# Designing an antibody against a bacterial cyclic nucleotide-binding domain-containing protein

Target: METGALGKVYQDGEIIVRQGEVGNAMYVIQAGKAEVVEEVNGKSVPLAVLGENDFFGEMALFENQVRSATVRALGAVRVLTVDKKTLLRRIQQDPTLAFRMLEHLCRRVRKLDTELGRIKTAQ

Starting antibody Fv, numbered sequentially along each chain: VH: QVKLVQSGAEVKKPGASVKVSCKASGYSFSFFYIAWVRQAPGQGLEWIGEINLETGYTNYAQKFQGRATMTADTSTSTVYMELSSLRSEDTAVYYCARSNALLPRASVWGQGTTVTVSS VL: DIQMTQSPSSLSASVGDRVTITCQASQDIDYELNWYQQKPGKAPKLLIYYAKWLKSGVPSRFSGSGSGTDYTFTISSLQPEDIATYYCQQFFSLPYTFGGGTKVEIK

The two are predicted to dock like this:
């Protein structure tokens, strides 16, 4: 096992998290940017651009489900991995962190609902 | 580019209280705390506590529990730290610093506020 | 509370020397340790986070290593601008305690 932080650097266009694949890690961006995209009916639906200190992939820590979206690097991006044990420790130290993460997830769901409606209307 | 700007120096007598402010600018959202760290003259760094700027949730080192009170005003992005029942050993430079909630590290620091406690 | 024992408390070295500073935690902290530099009259500055990762803009002569309870900070080739006091800080459990500091001087 590599010593030190569980970190990786991704180059422009590299996939960090792929929609439809099983995952078990959450990531926090240390430097650079990443794009969140969902593929719906063969169309790319951009959901967000993430920057320093943003996180993604958190759903894998809450349930045994496949990734709901693709996250790819926009230029070089450095991430660190947060495992479930560490996340739970942070939430125990500040329970309002869990509420903030729920708010984050709710925003993403609303964006997906809106974009799904737009795609259906454009038929 | 995030900046933390602290209030000016304070001179206090023993038994008084002091309230130091820390205003965050150049930043709109994310998962961050404001931590408070002090440094007595010629001494090392001492962690006092932290506050979630967005929710107001606080954690204090036990040494300061009951004497330190941190509050946040989210409308102005300002955090306050009040230290009561001051003693001469509370003479120090008080720093605020921004830290990531998931992977804590003090990546941005205020300029420091000197608090002098003397009779 | 997790106690951080930092050594040495001070050192003198020549320009170009390799400098090594250690921190020992009173329990396993699983790489959850940061290194800071503080010059006289200035706020501390983050150099290394999560035991080994350099903050953006930090020169590559600075490095960190270690695991468990034992962590090391190294300056591979000491420069005049590296005169400062260096601190470790654990962030595994509250309160996030600092080491006692290491004052680095040029002889």
């Amino acid at each position: 096992m590599e010593t030190g932080a569980l970190g990786k650097v991704y180059q422009d266009g590299e996939i960090i998290v792929r929609q439809g694949e099983v995952g078990n890690a959450m990531y926090v961006i240390q430097a650079g940017k990443a794009e969140v995209v969902e593929e719906v009916n063969g169309k790319s639906v951009p959901l967000a651009v993430l920057g320093e200190n943003d996180f993604f992939g958190e759903m894998a820590l809450f349930e045994n489900q496949v990734r709901s979206a693709t996250v790819r690097a926009l230029g070089a991006v450095r991430v660190l991995t947060v495992d479930k044990k560490t996340l739970l420790r942070r939430i125990q130290q500040d329970p309002t962190l869990a509420f903030r993460m729920l708010e984050h997830l709710c925003r993403r769901v609303r964006k997906l609902d809106t974009e799904l409606g737009r795609i259906k209307t454009a038929q | 580019q995030v900046k933390l700007v602290q209030s000016g120096a304070e001179v206090k007598k023993p038994g008084a209280s002091v309230k130091v402010s820390c205003k965050a600018s150049g930043y709109s959202f994310s998962f961050f705390y404001i931590a408070w760290v002090r440094q007595a003259p010629g001494q090392g760094l001492e962690w006092i506590g932290e506050i979630n700027l967005e929710t107001g949730y606080t954690n204090y080192a036990q040494k300061f529990q009951g004497r330190a009170t941190m509050t946040a005003d989210t409308s102005t992005s300002t955090v306050y730290m009040e230290l009561s029942s001051l003693r001469s050993e509370d003479t120090a430079v008080y720093y605020c610093a921004r830290s990531n909630a998931l992977l804590p590290r003090a990546s941005v620091w205020g300029q420091g506020t000197t608090v002098t406690v003397s009779s | 509370d997790i106690q951080m024992t930092q050594s040495p408390s001070s050192l003198s070295a020549s320009v170009g020397d390799r400098v090594t500073i250690t921190c020992q935690a009173s329990q396993d902290i699983d790489y959850e340790l940061n290194w800071y530099q503080q010059k006289p009259g200035k706020a501390p500055k983050l150099l290394i986070y999560y035991a080994k990762w350099l903050k953006s803009g930090v020169p590559s002569r600075f490095s960190g290593s270690g695991s468990g309870t034992d962590y090391t900070f190294t300056i591979s080739s000491l420069q005049p601008e590296d005169i400062a006091t260096y601190y470790c800080q654990q962030f595994f459990s509250l309160p996030y305690t600092f080491g006692g500091g290491t004052k680095v001087e040029i002889k």

All structures and outcomes here are computed predictions, not laboratory measurements.

## Design 1: heavy-chain S30→T, light-chain Y31→E

Problem: How do S30→T in CDR-H1 and Y31→E in CDR-L1 compare with the starting antibody, our first reference?

Solution: The prediction is essentially unchanged, so the reference stays. Serine only grazes target N53 and D54, and threonine makes no lasting contact. Glutamate brushes target A5, where tyrosine had no steady partner. Both positions appear peripheral in this pose.

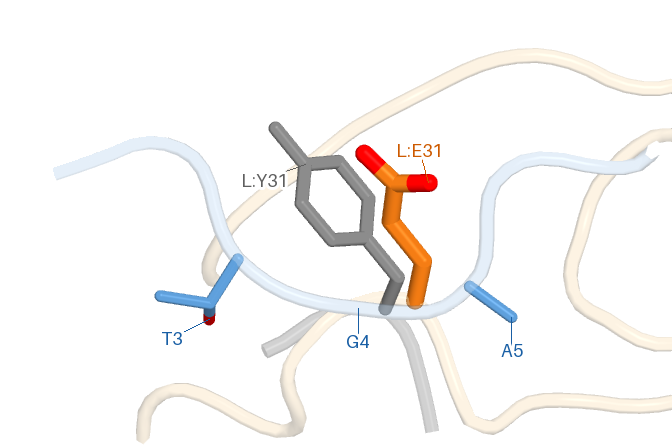
Light-chain Y31→E near target T3, G4 and A5, with the old side chain gray, the new one orange and target residues blue. Dashes in these pictures mark polar contacts in a single prediction; the text follows the consensus of the predictions, so the two can differ.

## Design 2: heavy-chain S107→D, light-chain K52→E

Problem: What follows from adding carboxylates to CDR-H3 (S107→D) and CDR-L2 (K52→E)?

Solution: A predicted gain makes this the reference. Light-chain position 52 trades a salt bridge with target E2 for a hydrogen bond to the backbone of A5, while light-chain W53 picks up target K8 and V9. Neither residue at heavy-chain 107 holds a contact. A better fit along the target's N-terminal stretch may be responsible, though neither edit is tested alone.

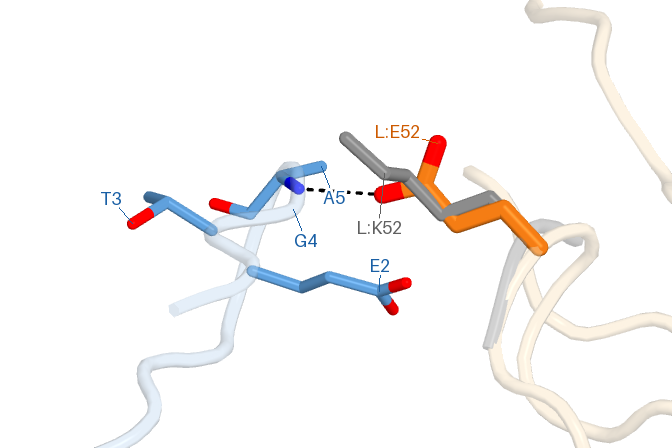
Light-chain K52→E beside target E2, T3, G4 and A5.

## Design 3: heavy-chain L103→V, P104→H

Problem: What happens when CDR-H3 takes both L103→V and P104→H?

Solution: There is no clear predicted gain or loss, and neither edit is kept. The shorter valine still packs against target V28 and L80 but lets go of V82. Histidine rests against target R90 as proline does. Preserving most of the packing probably makes the pair tolerable.

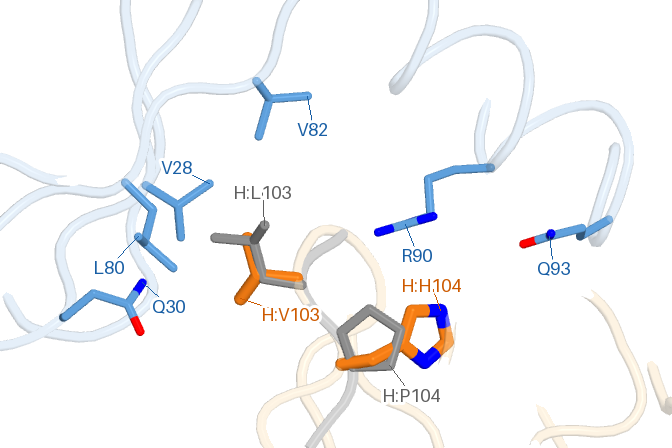
Heavy-chain L103→V and P104→H with target V28, Q30, L80, V82, R90 and Q93.

## Design 4: heavy-chain S30→H, Y33→R

Problem: How does the antibody fare with S30→H and Y33→R in CDR-H1?

Solution: It comes out about level, leaving the reference in place. Histidine, like serine, only skims target R100. Tyrosine packs against target D94 and hydrogen-bonds to it, whereas arginine hardly reaches it despite their opposite charges. The contacts do not explain why this costs so little.

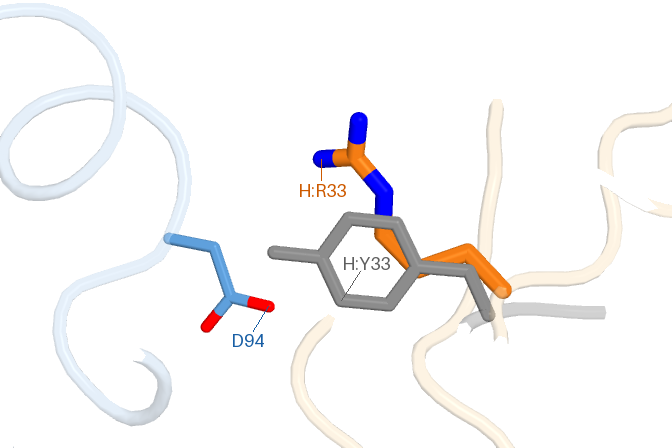
Heavy-chain Y33→R beside target D94.

## Design 5: heavy-chain L102→I, P104→D

Problem: What is the effect of L102→I together with P104→D in CDR-H3?

Solution: The pair brings a large predicted loss and is dropped. Isoleucine retains leucine's contact with target F55 and backbone hydrogen bond to R90, and adds M26 and V82. Aspartate gives up proline's packing on R90 without forming a salt bridge. An unpaired charge near a hydrophobic patch, or an altered loop shape, could be the cost.

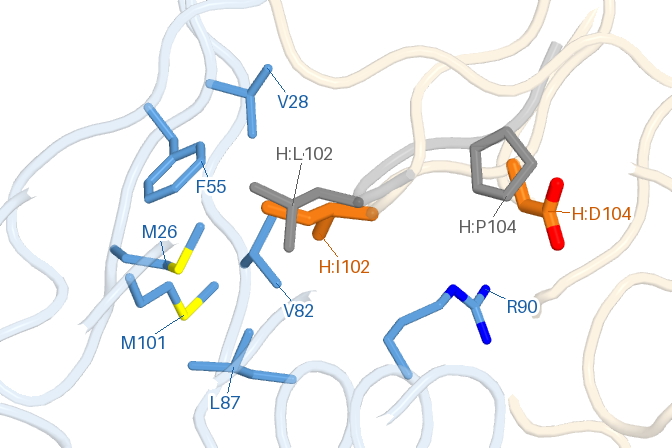
Heavy-chain L102→I and P104→D among target M26, V28, F55, V82, L87, R90 and M101.

## Design 6: heavy-chain N100→G, L102→G

Problem: What do two glycines, N100→G and L102→G, do in CDR-H3?

Solution: The predicted loss is large, and the reference stands. Asparagine lightly touches target V28 and N53, while leucine packs against F55 and bonds to R90 through its backbone. With the glycines, no reliable pose emerges, so new contacts cannot be read. Lost hydrophobic bulk and a floppier loop are both plausible causes.

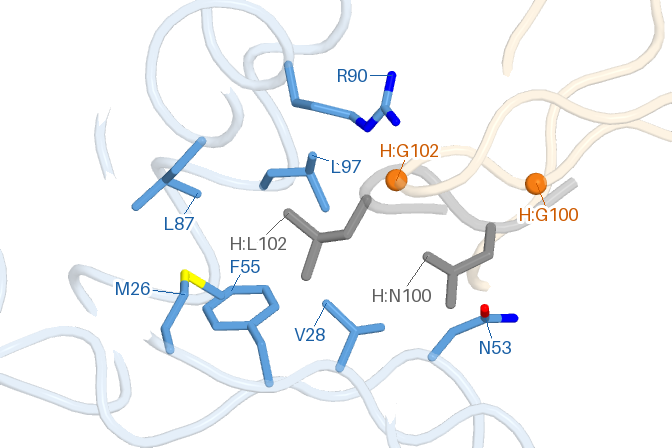
Heavy-chain L102→G and N100→G with target M26, V28, N53, F55, L87, R90 and L97.

## Design 7: heavy-chain F31→I, F32→Y

Problem: How does replacing the CDR-H1 phenylalanines, F31→I and F32→Y, turn out?

Solution: This is a predicted loss, so both phenylalanines stay. Heavy-chain F31 spans target F55, L97, R100 and M101, but isoleucine reaches only L97 and R100. Tyrosine preserves the contact with target N53. Thinner hydrophobic coverage at position 31 is the likelier explanation.

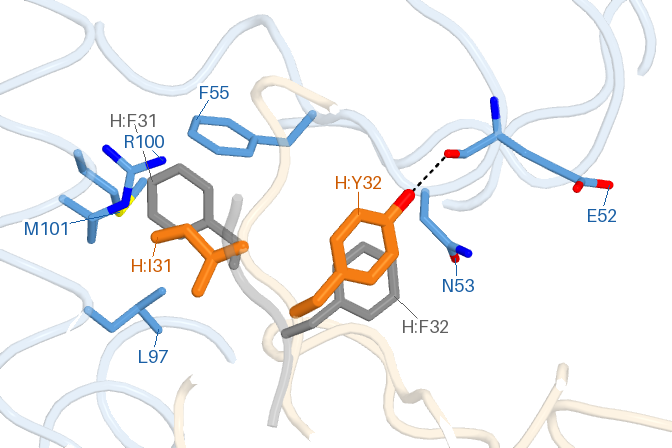
Heavy-chain F31→I and F32→Y near target E52, N53, F55, L97, R100 and M101.

## Design 8: heavy-chain F32→V, light-chain Y49→H

Problem: What comes of F32→V in CDR-H1 with Y49→H in the light-chain framework?

Solution: A predicted loss results, and the edits are discarded. Valine loses phenylalanine's contact with target N53. Histidine touches target L6 instead of tyrosine's partners, Q30 and L80, and light-chain Y50 also leaves L80. The smaller side chains seem to cover the target's strands less well.

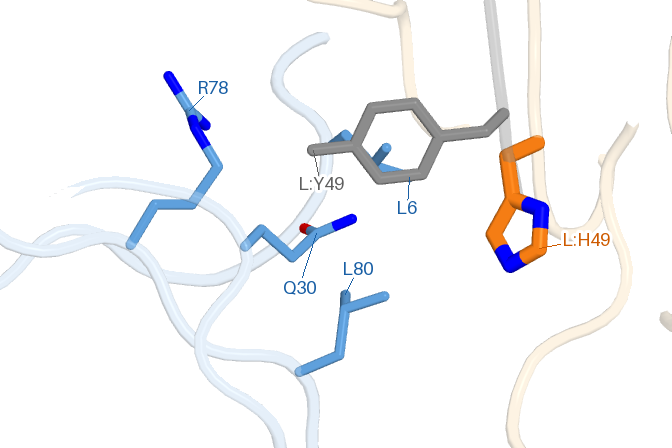
Light-chain Y49→H with target L6, Q30, R78 and L80.

## Design 9: heavy-chain R105→A, light-chain F92→N

Problem: Where do R105→A in CDR-H3 and F92→N in CDR-L3 leave the antibody?

Solution: They give a predicted gain and become part of the reference. Arginine's hydrogen bond to target Q30 gives way to alanine packing against L6. Asparagine only grazes target R89 and Q93, losing phenylalanine's packing and backbone hydrogen bond with R89.

The pose also shifts. Heavy-chain S28 now hydrogen-bonds to target N53 and light-chain E32 to target T86, while heavy-chain F31 leaves target F55 and L97. Removing bulk may let the antibody settle into a better overall fit.

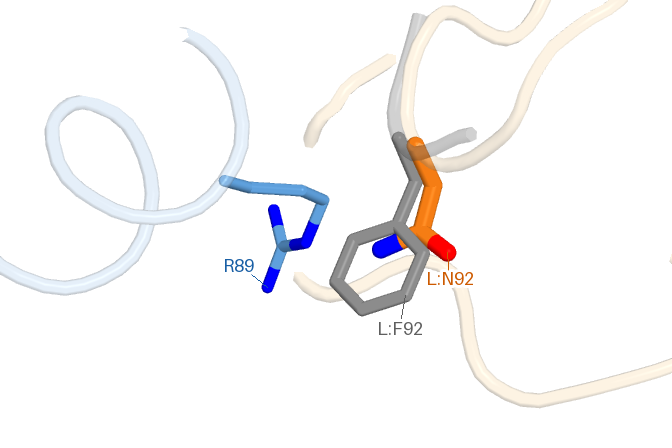
Light-chain F92→N beside target R89, with the old binder laid onto the new pose.

## Design 10: heavy-chain L102→F, light-chain K55→Q

Problem: How do L102→F in CDR-H3 and K55→Q in CDR-L2 perform?

Solution: The outcome is a predicted gain, and both carry forward in the new reference. In the shifted pose, leucine packs only against target V82, whereas phenylalanine reaches M26, V28, V82, L87, L97 and M101. Glutamine exchanges lysine's contact with target A5 for a hydrogen bond to the G4 backbone. Filling the hydrophobic pocket is an attractive explanation, but the edits share the credit.

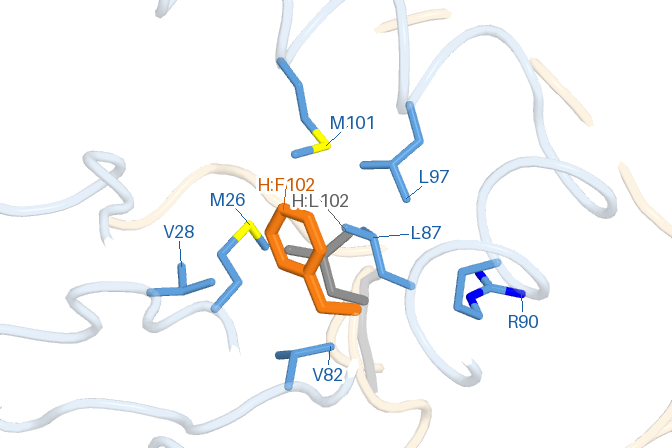
Heavy-chain L102→F among target M26, V28, V82, L87, R90, L97 and M101.

## Design 11: heavy-chain F31→Y, A101→I

Problem: What does added bulk do through F31→Y in CDR-H1 and A101→I in CDR-H3?

Solution: Little changes in the prediction, and the reference is retained. Tyrosine keeps target N53 and L97 but loses R100 and H104. Isoleucine packs against target L97, while alanine's backbone hydrogen bond to R90 disappears. New light-chain salt bridges, D30 to target R89 and E32 to target R90, may offset the losses.

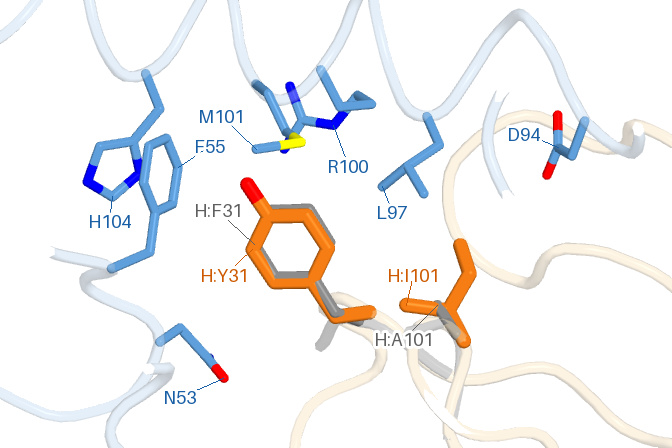
Heavy-chain F31→Y and A101→I with target N53, F55, D94, L97, R100, M101 and H104.

## Design 12: heavy-chain D107→Y, light-chain Q55→F

Problem: What results from aromatic rings in CDR-H3 (D107→Y) and CDR-L2 (Q55→F)?

Solution: The prediction holds about steady, so neither is adopted. Tyrosine contacts target L6 in place of aspartate's G4. Phenylalanine lies along target G4, A5 and L6 but forfeits glutamine's hydrogen bond. Heavy-chain S28 and S30 also lose bonds to target N53, perhaps cancelling the extra packing.

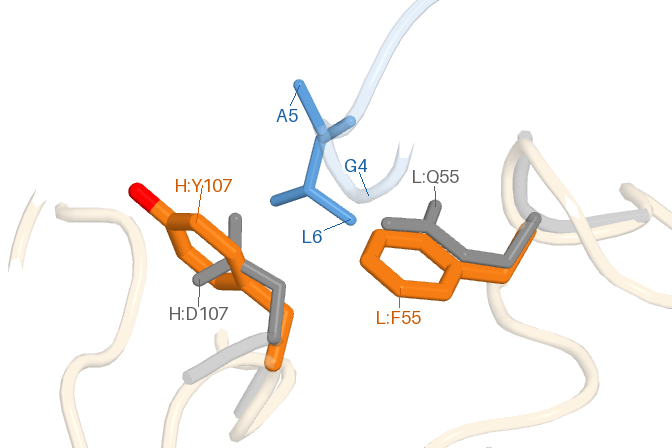
Light-chain Q55→F and heavy-chain D107→Y beside target G4, A5 and L6.

## Design 13: heavy-chain Y57→Q, P104→G

Problem: How does Y57→Q in CDR-H2 combine with P104→G in CDR-H3?

Solution: Together they produce a predicted loss and are set aside. Tyrosine lies across target D94, P95 and T96, while glutamine keeps only D94. Glycine loses proline's contact with target R90 and may loosen the loop. Either reduction in packing could contribute.

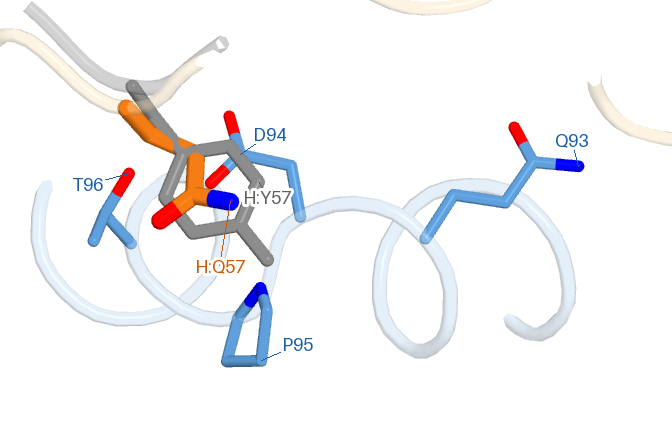
Heavy-chain Y57→Q near target Q93, D94, P95 and T96.

## Design 14: light-chain E32→R, S93→W

Problem: What happens with a charge reversal in CDR-L1, E32→R, alongside S93→W in CDR-L3?

Solution: The predicted result is a draw, and the reference remains. Arginine keeps the hydrogen bond to target T86 and swaps glutamate's salt bridge with R89 for one with D83, but sits near the positive K85 and R89. Tryptophan packs against target R89, where serine only skimmed Q93. Light-chain D30 loses its salt bridge to target K85, so the changes may balance.

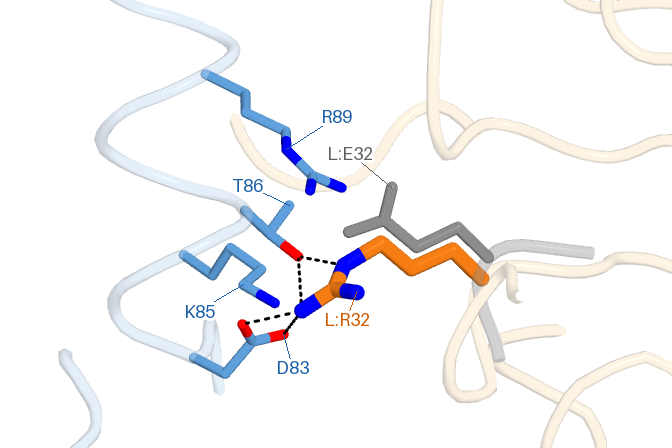
Light-chain E32→R with target D83, K85, T86 and R89.

## The resulting antibody

Design 10 is the best overall, a large predicted gain over the start with a confidently modelled interface. It carries heavy-chain L102→F, R105→A and S107→D, and light-chain K52→E, K55→Q and F92→N.

Final sequence: VH: QVKLVQSGAEVKKPGASVKVSCKASGYSFSFFYIAWVRQAPGQGLEWIGEINLETGYTNYAQKFQGRATMTADTSTSTVYMELSSLRSEDTAVYYCARSNAFLPAADVWGQGTTVTVSS VL: DIQMTQSPSSLSASVGDRVTITCQASQDIDYELNWYQQKPGKAPKLLIYYAEWLQSGVPSRFSGSGSGTDYTFTISSLQPEDIATYYCQQFNSLPYTFGGGTKVEIK

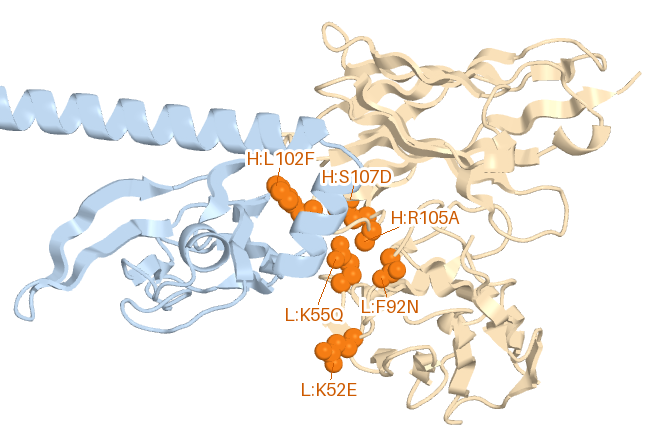
The final complex, with the target pale blue, the binder pale orange and side chains that differ from the start as orange spheres.

## What this target wants from a binder

The predictions favor a large hydrophobic side chain at heavy-chain 102, with phenylalanine filling the pocket between target M26, V28, V82, L87, L97 and M101. Nearby, they favor leucine or valine at heavy-chain 103 against target L80, and proline or histidine at 104 against R90. Aromatic rings suit heavy-chain 31 near target L97 and R100, heavy-chain 57 over target D94 to T96, and light-chain 49 beside target L6.

Around this core, the favored model uses polar partners: light-chain D30 and E32 for target K85 and R89, heavy-chain E50 for target R90, and light-chain Q55 for the target's G4 backbone. Smaller residues at heavy-chain 105 and light-chain 92 accompany the preferred pose.

The predictions discourage glycines at heavy-chain 100, 102 and 104, the pairing of heavy-chain I102 with D104, and shrinking the aromatics at heavy-chain 31, 32 and 57 or light-chain 49. Because every edit comes with a partner, each single-position preference remains an inference.